# Substitutions in a nanobody against RepA

The target is the replication protein RepA from Corynebacterium, or possibly one domain of it. The site is a largely helical surface with adjoining loops, mixing charged, polar and hydrophobic side chains.

Target sequence: MRELNKPRSMDIYIWLTVKQYWLAKNNREAYTFTWDMIAANFATSEITSTTQMRDFRRRTKEAIEEVSKVWPNSGIEANTDGVTVTRTAPSVHQKPPRPELD

Starting nanobody: QVQLQESGGGLVQAGGSLRLSCAASGRSIDDYSMGWFRQAPGKEREFVAAVLAFGRIRYNADSVKGRFTISRDNAKNTVSLQMNSLKPEDTAVYYCAAAGFGGTIEDKPDYWGQGTQVTVSS

Structure prediction before any mutation:
Amino acid sequence: MRELNKPRSMDIYIWLTVKQYWLAKNNREAYTFTWDMIAANFATSEITSTTQMRDFRRRTKEAIEEVSKVWPNSGIEANTDGVTVTRTAPSVHQKPPRPELD
Amino acid sequence: QVQLQESGGGLVQAGGSLRLSCAASGRSIDDYSMGWFRQAPGKEREFVAAVLAFGRIRYNADSVKGRFTISRDNAKNTVSLQMNSLKPEDTAVYYCAAAGFGGTIEDKPDYWGQGTQVTVSS
């Protein structure tokens, strides 16, 4: 099985910057990417067995821990359901706070 | 609401082959990860194989590696399990399962079929 050149931690870091921007731009507070979604989009090795799938999930959790050391409070968390990203920046498209809505 | 119905179970000699099918109804399976589980008498239900949503990743339990192949046909709304080189320890009730957007097929399927018996004789 052959892996891509980039470390998984760097891939997660880059992906997280994109998702943080997306959350802020769309005024979303959080989004959970299931493990199946993460595998379908991120798996860089050929996965053909449960051992390889569980290894992928474990390596992804370890990569998230490494990202968290470099980027404290980054809003990323691995959990049983998948990877949750919680927004850390204000929305770039949010209306002014004045009550002129509607 | 996805309803799942397995078929194709039966009695087969060791070394033989069998193809299970799972018909889904109620919704298209396009966005679902699909899987097969099995439960032998007196044992816990165990994962056998999965094909993830969009059909690009397929993987098997280590115990059936190289012998079983999962496939899906989204146009027919079916998933299949081709079982080759069958062994007596493959004897079990086989269940089709589906996991939607909030689930993970290996750990948290959302929907289950009723099961079909596979018996592999010596």
């Amino acid at each position: 099985m052959r892996e891509l050149n980039k470390p998984r931690s760097m891939d997660i870091y880059i992906w997280l910057t994109v998702k943080q921007y997306w959350l802020a731009k769309n005024n979303r507070e959080a989004y959970t990417f299931t493990w199946d979604m993460i595998a379908a989009n991120f798996a860089t090795s050929e996965i053909t067995s449960t051992t390889q799938m569980r290894d992928f999930r474990r390596r992804t959790k370890e990569a998230i821990e490494e990202v968290s050391k470099v980027w404290p409070n980054s809003g990323i968390e691995a959990n049983t359901d998948g990877v949750t990203v919680t927004r850390t920046a204000p929305s770039v498209h949010q209306k002014p706070p004045r009550p002129e809505l509607d | 609401q996805v309803q799942l119905q397995e078929s194709g179970g039966g009695l087969v000699q060791a070394g033989g082959s069998l193809r299970l099918s799972c018909a889904a109804s109620g919704r298209s399976i396009d966005d679902y990860s699909m899987g097969w589980f099995r439960q032998a008498p007196g044992k816990e239900r165990e994962f056998v194989a999965a094909v993830l949503a969009f059909g690009r990743i397929r993987y098997n339990a280590d115990s059936v590696k190289g012998r079983f192949t999962i496939s899906r046909d989204n146009a027919k709304n079916t998933v299949s399990l081709q079982m080759n080189s069958l062994k007596p320890e493959d004897t079990a009730v086989y269940y089709c399962a589906a996991a939607g957007f909030g689930g993970t097929i290996e750990d948290k399927p959302d929907y289950w079929g009723q099961g079909t018996q596979v018996t592999v004789s010596s």

All structures and outcomes here are computational: they are predicted, not measured. Numbering is sequential along each chain, without an antibody scheme. Each round changes the nanobody and compares the variant with the running best, initially the starting design.

## Round 1: Tyr59Val/Gly103Val

Tyr59 in CDR2 lies against RepA's Ile47, Thr48, Ser49, Thr50 and Met53, while Gly103 in CDR3 grazes target Thr34 and Asp36. The pair is disfavored by the calculation. No reliable binding geometry emerges. Valine may cover too little at 59 or crowd 103, but the effects cannot be separated.

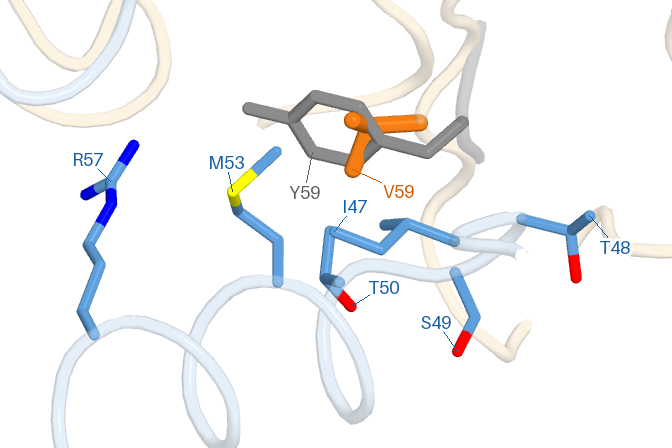
Tyr59Val overlaid on the earlier pose, with the old side chain gray, the new one orange, and target residues including Ile47, Thr50 and Met53 blue. Each close-up shows one of several predicted models, with close polar atoms joined by dashes; the text follows the consensus of the predictions, so the two can differ.

## Round 2: Ile105Tyr

Ile105 in CDR3 makes a backbone hydrogen bond to target Asp36. Tyrosine is expected to reduce affinity. The complex becomes uncertain, perhaps because the ring displaces that backbone.

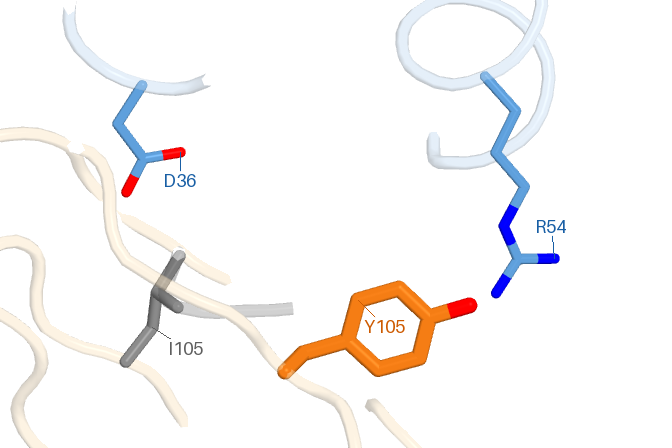
Ile105Tyr overlaid on the earlier pose, with target Asp36 and Arg54.

## Round 3: Ile105Leu

Leucine replaces the same isoleucine beside target Asp36, keeping its size but moving its branch. This is predicted to diminish binding. The variant cannot be placed reliably, suggesting that isoleucine's particular shape supports the loop.

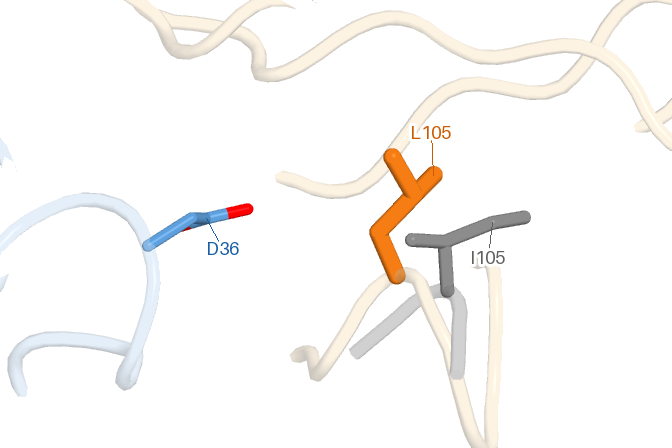
Ile105Leu beside target Asp36.

## Round 4: Gly102His

Gly102 in CDR3 only brushes target Thr34. The calculation strongly favors histidine, which joins the running best. His102 also just brushes Thr34, but nanobody Thr104 now rests against target Trp35. The benefit may be indirect, with the loss of a flexible glycine settling the loop.

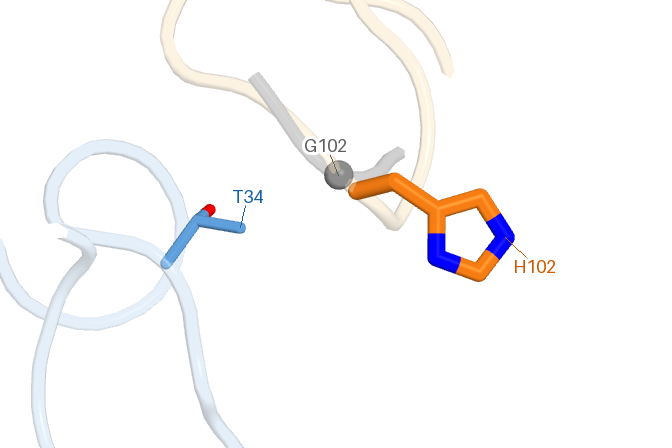
Gly102His beside target Thr34.

## Round 5: Ser33Asn

Ser33 in CDR1 hydrogen-bonds to target Asp36. Asparagine is expected to reduce affinity sharply. No dependable arrangement is found; the longer side chain may not fit where serine makes this bond.

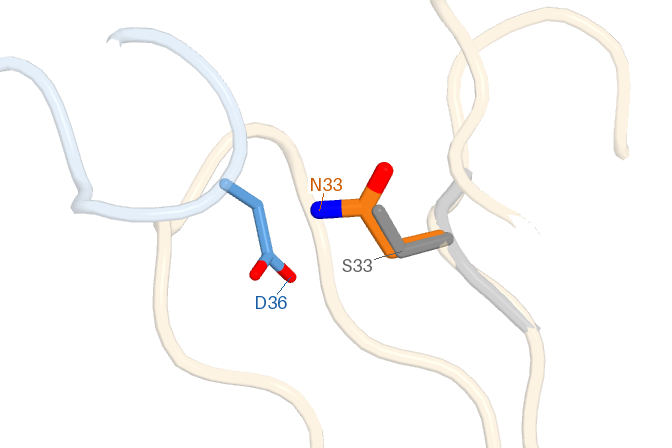
Ser33Asn overlaid on the earlier pose, with target Asp36.

## Round 6: Leu52Arg/Ile105Asn

Leu52 in CDR2 presses against target Asp36, the partner of Ile105's backbone bond. Together the substitutions are strongly disfavored by the calculation. The interface is unresolved, possibly because both exchange hydrophobic support for polar groups.

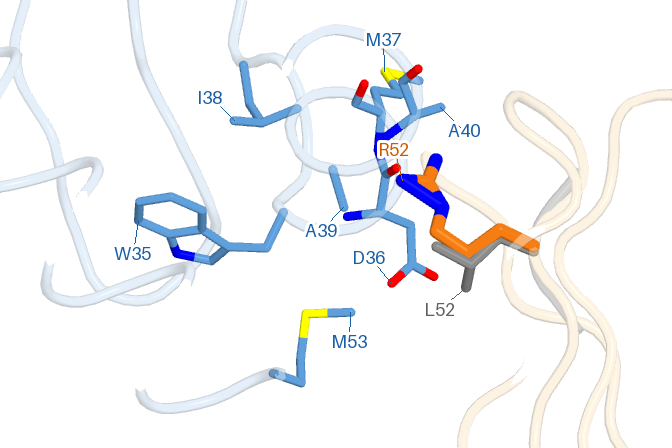
Leu52Arg overlaid on the earlier pose, with target Trp35 through Ala40 and Met53.

## Round 7: Glu106Thr

Glu106 in CDR3, initially salt-bridged to target Arg54 and Arg57, only skims target Thr50, Met53 and Arg57 in the running best. Threonine is predicted to diminish binding greatly. Its contacts are uncertain, but negative charge near the arginines may matter even without a steady salt bridge.

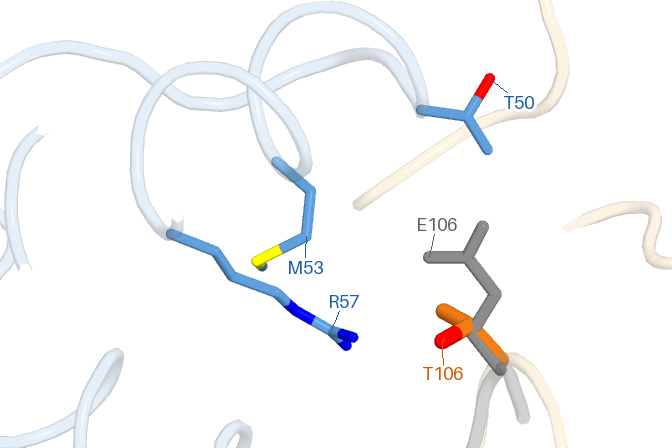
Glu106Thr overlaid on the earlier pose, with target Thr50, Met53 and Arg57.

## Round 8: Tyr59Leu

Tyr59, spanning target Ile47 through Thr50 and Met53, now changes alone. The calculation strongly disfavors leucine. No convincing complex results, suggesting that a branched hydrophobic group cannot replace the broad phenolic ring.

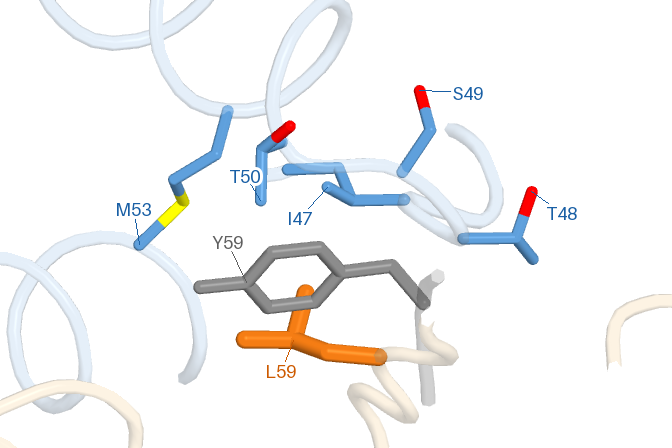
Tyr59Leu with target Ile47 through Thr50 and Met53.

## Round 9: Gly103Leu

Gly103 makes only glancing contact with target Thr34 and Asp36. Leucine is expected to reduce affinity substantially. The nanobody's placement becomes unclear; the loop may need glycine's small size or backbone freedom.

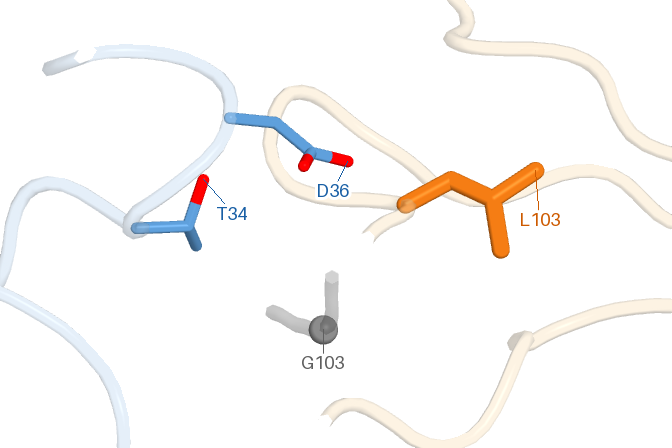
Gly103Leu overlaid on the earlier pose, with target Thr34 and Asp36.

## Round 10: Tyr59Trp/Asp107Ser

Tyr59 covers the patch around target Thr50, and Asp107 in CDR3 forms a salt bridge with target Arg57. This combination is predicted to diminish binding markedly.

Trp59 retains target Thr48, Ser49 and Met53 but loses Ile47 and Thr50, and Ser107 has no lasting partner. Nanobody Phe47 and Asp62 also lose target Thr50, and nanobody Ile57 leaves target Ala39. New contacts from Leu52 to target Ala39 and Ala40, and from Asn60 to target Thr50, apparently do not compensate. The larger ring, the lost charge or both could be responsible.

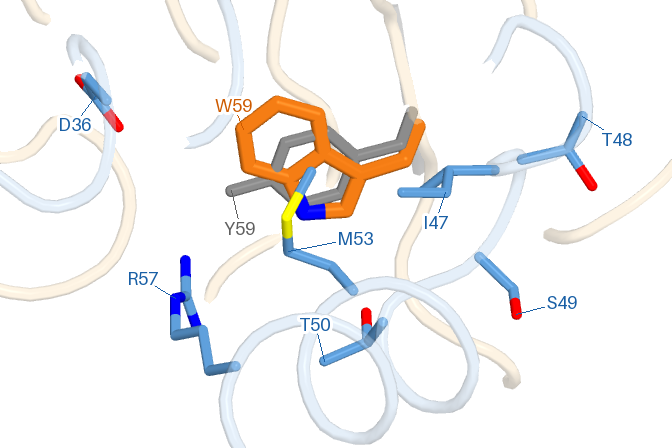
Tyr59Trp with target residues including Ile47 through Thr50, Met53 and Arg57.

## Round 11: Tyr59Glu/Phe101Trp

Tyr59 sits on the same patch, while Phe101 in CDR3 leans on target Met37. The calculation heavily disfavors the pair. No trustworthy geometry emerges. Burying a charge at 59 is plausibly costly, though extra bulk at 101 may contribute.

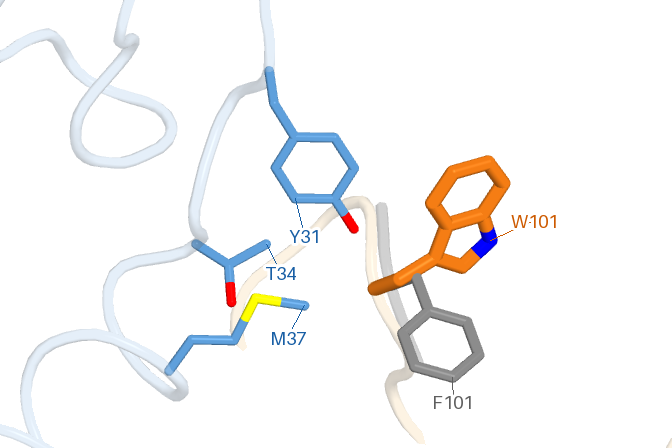
Phe101Trp overlaid on the earlier pose, with target Tyr31, Thr34 and Met37.

## Round 12: Tyr59His

Histidine puts a smaller, more polar ring where Tyr59 meets target Ile47 through Thr50 and Met53. Predicted binding diminishes steeply. The complex is poorly defined, so aromatic character alone seems insufficient.

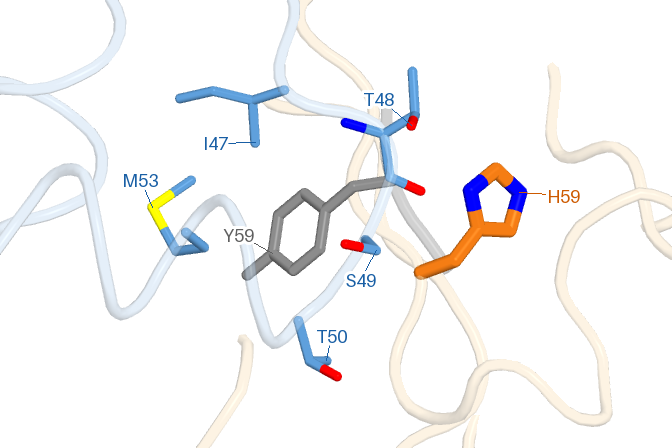
Tyr59His overlaid on the earlier pose, with target Ile47 through Thr50 and Met53.

## Round 13: Gly103Glu/Thr104Leu

Gly103 grazes target Thr34 and Asp36, and its neighbor Thr104 rests on target Trp35 and Asp36. A large reduction in affinity is expected. New contacts cannot be assigned; glutamate may repel Asp36, or either substitution may distort CDR3.

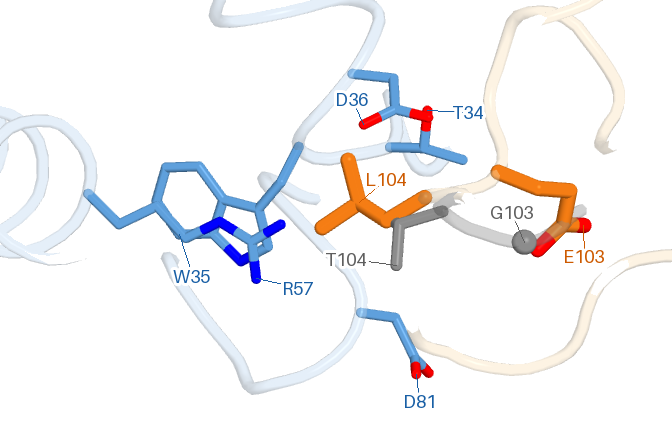
Gly103Glu/Thr104Leu overlaid on the earlier pose, with target Thr34 through Asp36, Arg57 and Asp81.

## Round 14: Ile105Leu

This substitution returns with His102 present and Ile105 still making its backbone bond to target Asp36. It is strongly disfavored by the calculation. Placement is again unreliable, consistent with a need for isoleucine's branching in both backgrounds.

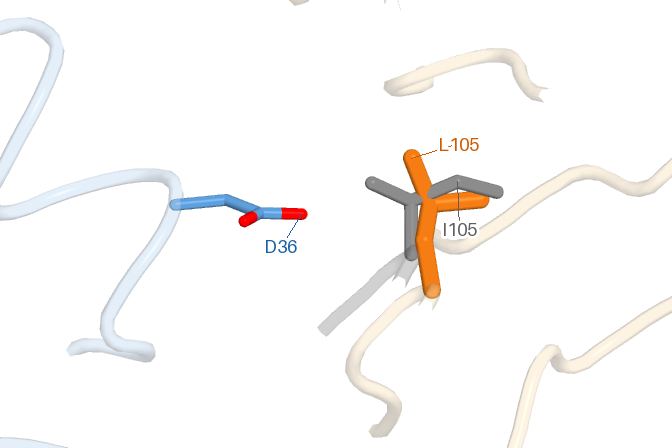
Ile105Leu overlaid on the earlier pose, with target Asp36.

## Round 15: Gly103Asp

Aspartate replaces Gly103 at the edge of target Thr34 and Asp36. Binding is predicted to diminish greatly. The calculation settles on no clear arrangement. Charge repulsion is possible, but neutral leucine also fares badly, pointing to crowding or backbone strain.

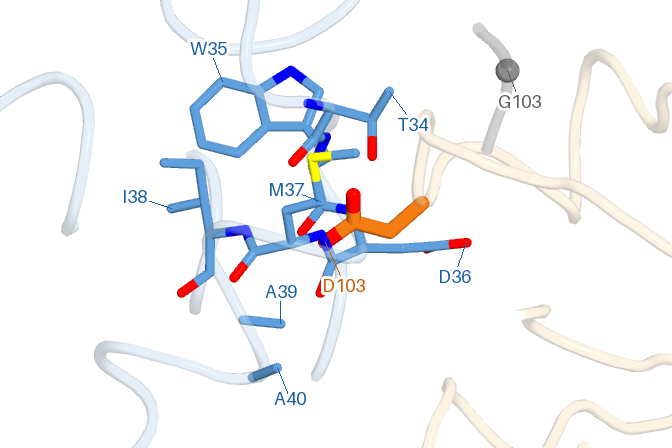
Gly103Asp overlaid on the earlier pose, with target Thr34 through Ala40.

## Round 16: Gly55Ser

Gly55 in CDR2 has no persistent contact with RepA. Serine is expected to enhance affinity and is carried forward alongside His102.

Ser55 hydrogen-bonds to target Asp36 through both backbone and side chain, and sits against target Ala40. Nanobody Ala53 and Phe54 gain backbone bonds to Asp36, and Phe54 meets target Met37. Meanwhile, Ser33 loses its bond to Asp36, Tyr59 leaves target Ile47, and nanobody Asp62 loses its bond to target Thr50. CDR2 appears to cradle the carboxylate with hydrogen-bond donors, which probably outweighs these losses.

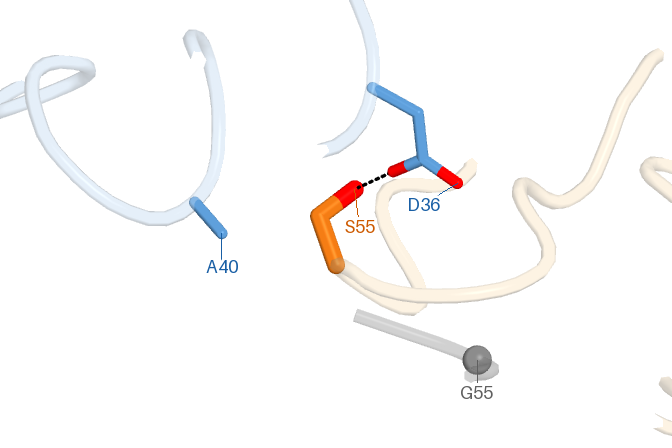
Gly55Ser with target Asp36 and Ala40, the old binder overlaid on the new pose.

## Round 17: Phe101Leu

Phe101 now only skims target Thr34. Leucine leaves predicted affinity essentially unchanged, and the running best keeps phenylalanine. Leu101 touches Thr34 just as lightly, while nanobody Lys108 gains a salt bridge with target Asp81. The ring seems dispensable in this arrangement.

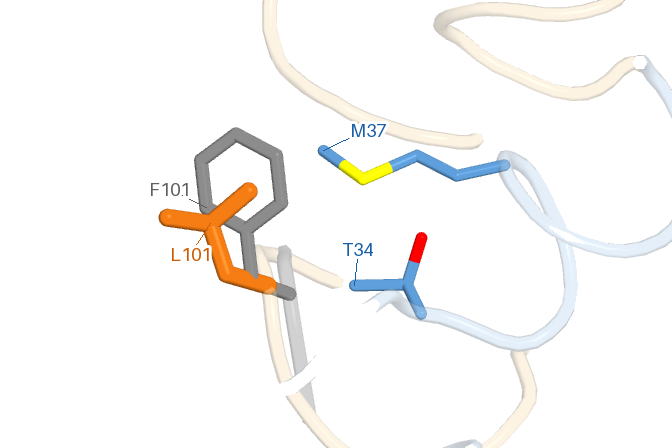
Phe101Leu with target Thr34 and Met37.

## Round 18: Ser33Asn/Phe54Ile

Ser33 now merely brushes target Asp36. Phe54 makes a backbone bond to that aspartate and lies against it and target Met37 and Ala40. The pair is predicted to boost binding and enters the running best.

Asn33 stays in light contact with Asp36, and Ile54 keeps phenylalanine's contacts except with Ala40. These contacts do not explain the gain, and neither substitution can take sole credit. Asparagine, strongly disfavored in round 5, may be acceptable now because there is no serine hydrogen bond left to lose.

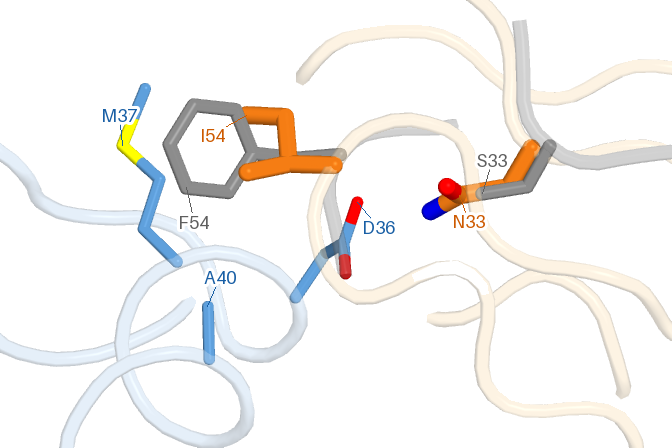
Ser33Asn/Phe54Ile with target Asp36, Met37 and Ala40.

## The final design: Ser33Asn/Phe54Ile/Gly55Ser/Gly102His

The round 18 design is the overall best. The calculation strongly favors it over the start and models its interface with confidence.

Final sequence: QVQLQESGGGLVQAGGSLRLSCAASGRSIDDYNMGWFRQAPGKEREFVAAVLAISRIRYNADSVKGRFTISRDNAKNTVSLQMNSLKPEDTAVYYCAAAGFHGTIEDKPDYWGQGTQVTVSS

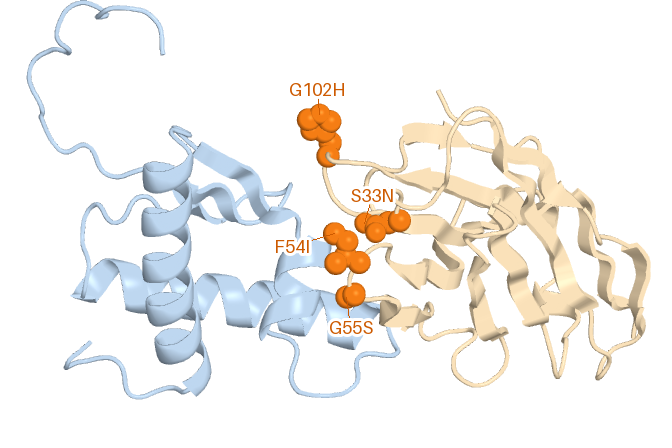
The final complex, with RepA pale blue, the nanobody pale orange, and side chains that differ from the start as orange spheres.

## What RepA wants from a binder

The predictions favor surrounding target Asp36 with hydrogen-bond donors: the backbone of nanobody residues 53 to 55 and a small hydroxyl side chain at 55. Hydrophobic Leu52 and Ile54 pack alongside, the latter reaching target Met37.

On the neighboring patch, they favor tyrosine at nanobody position 59, covering target Thr48 through Thr50 and Met53. Every variant replacing it is disfavored. Around it, Ile57 contacts target Ile47 and Met53, framework Asn60 pairs its backbone with target Thr48 and Thr50, and framework Asp62 bonds to target Thr51.

In CDR3, the predictions favor acidic Glu106 and Asp107, which finish paired with target Arg57 and Arg54 respectively. They also favor histidine at 102, isoleucine at 105 and glycine at 103, whose backbone ultimately bonds to target Asp81; these probably shape the loop. Position 101 accepts phenylalanine or leucine. The changes to avoid, by these calculations, are adding a side chain at 103, reshaping Ile105, removing the loop's acidic charges and replacing Tyr59.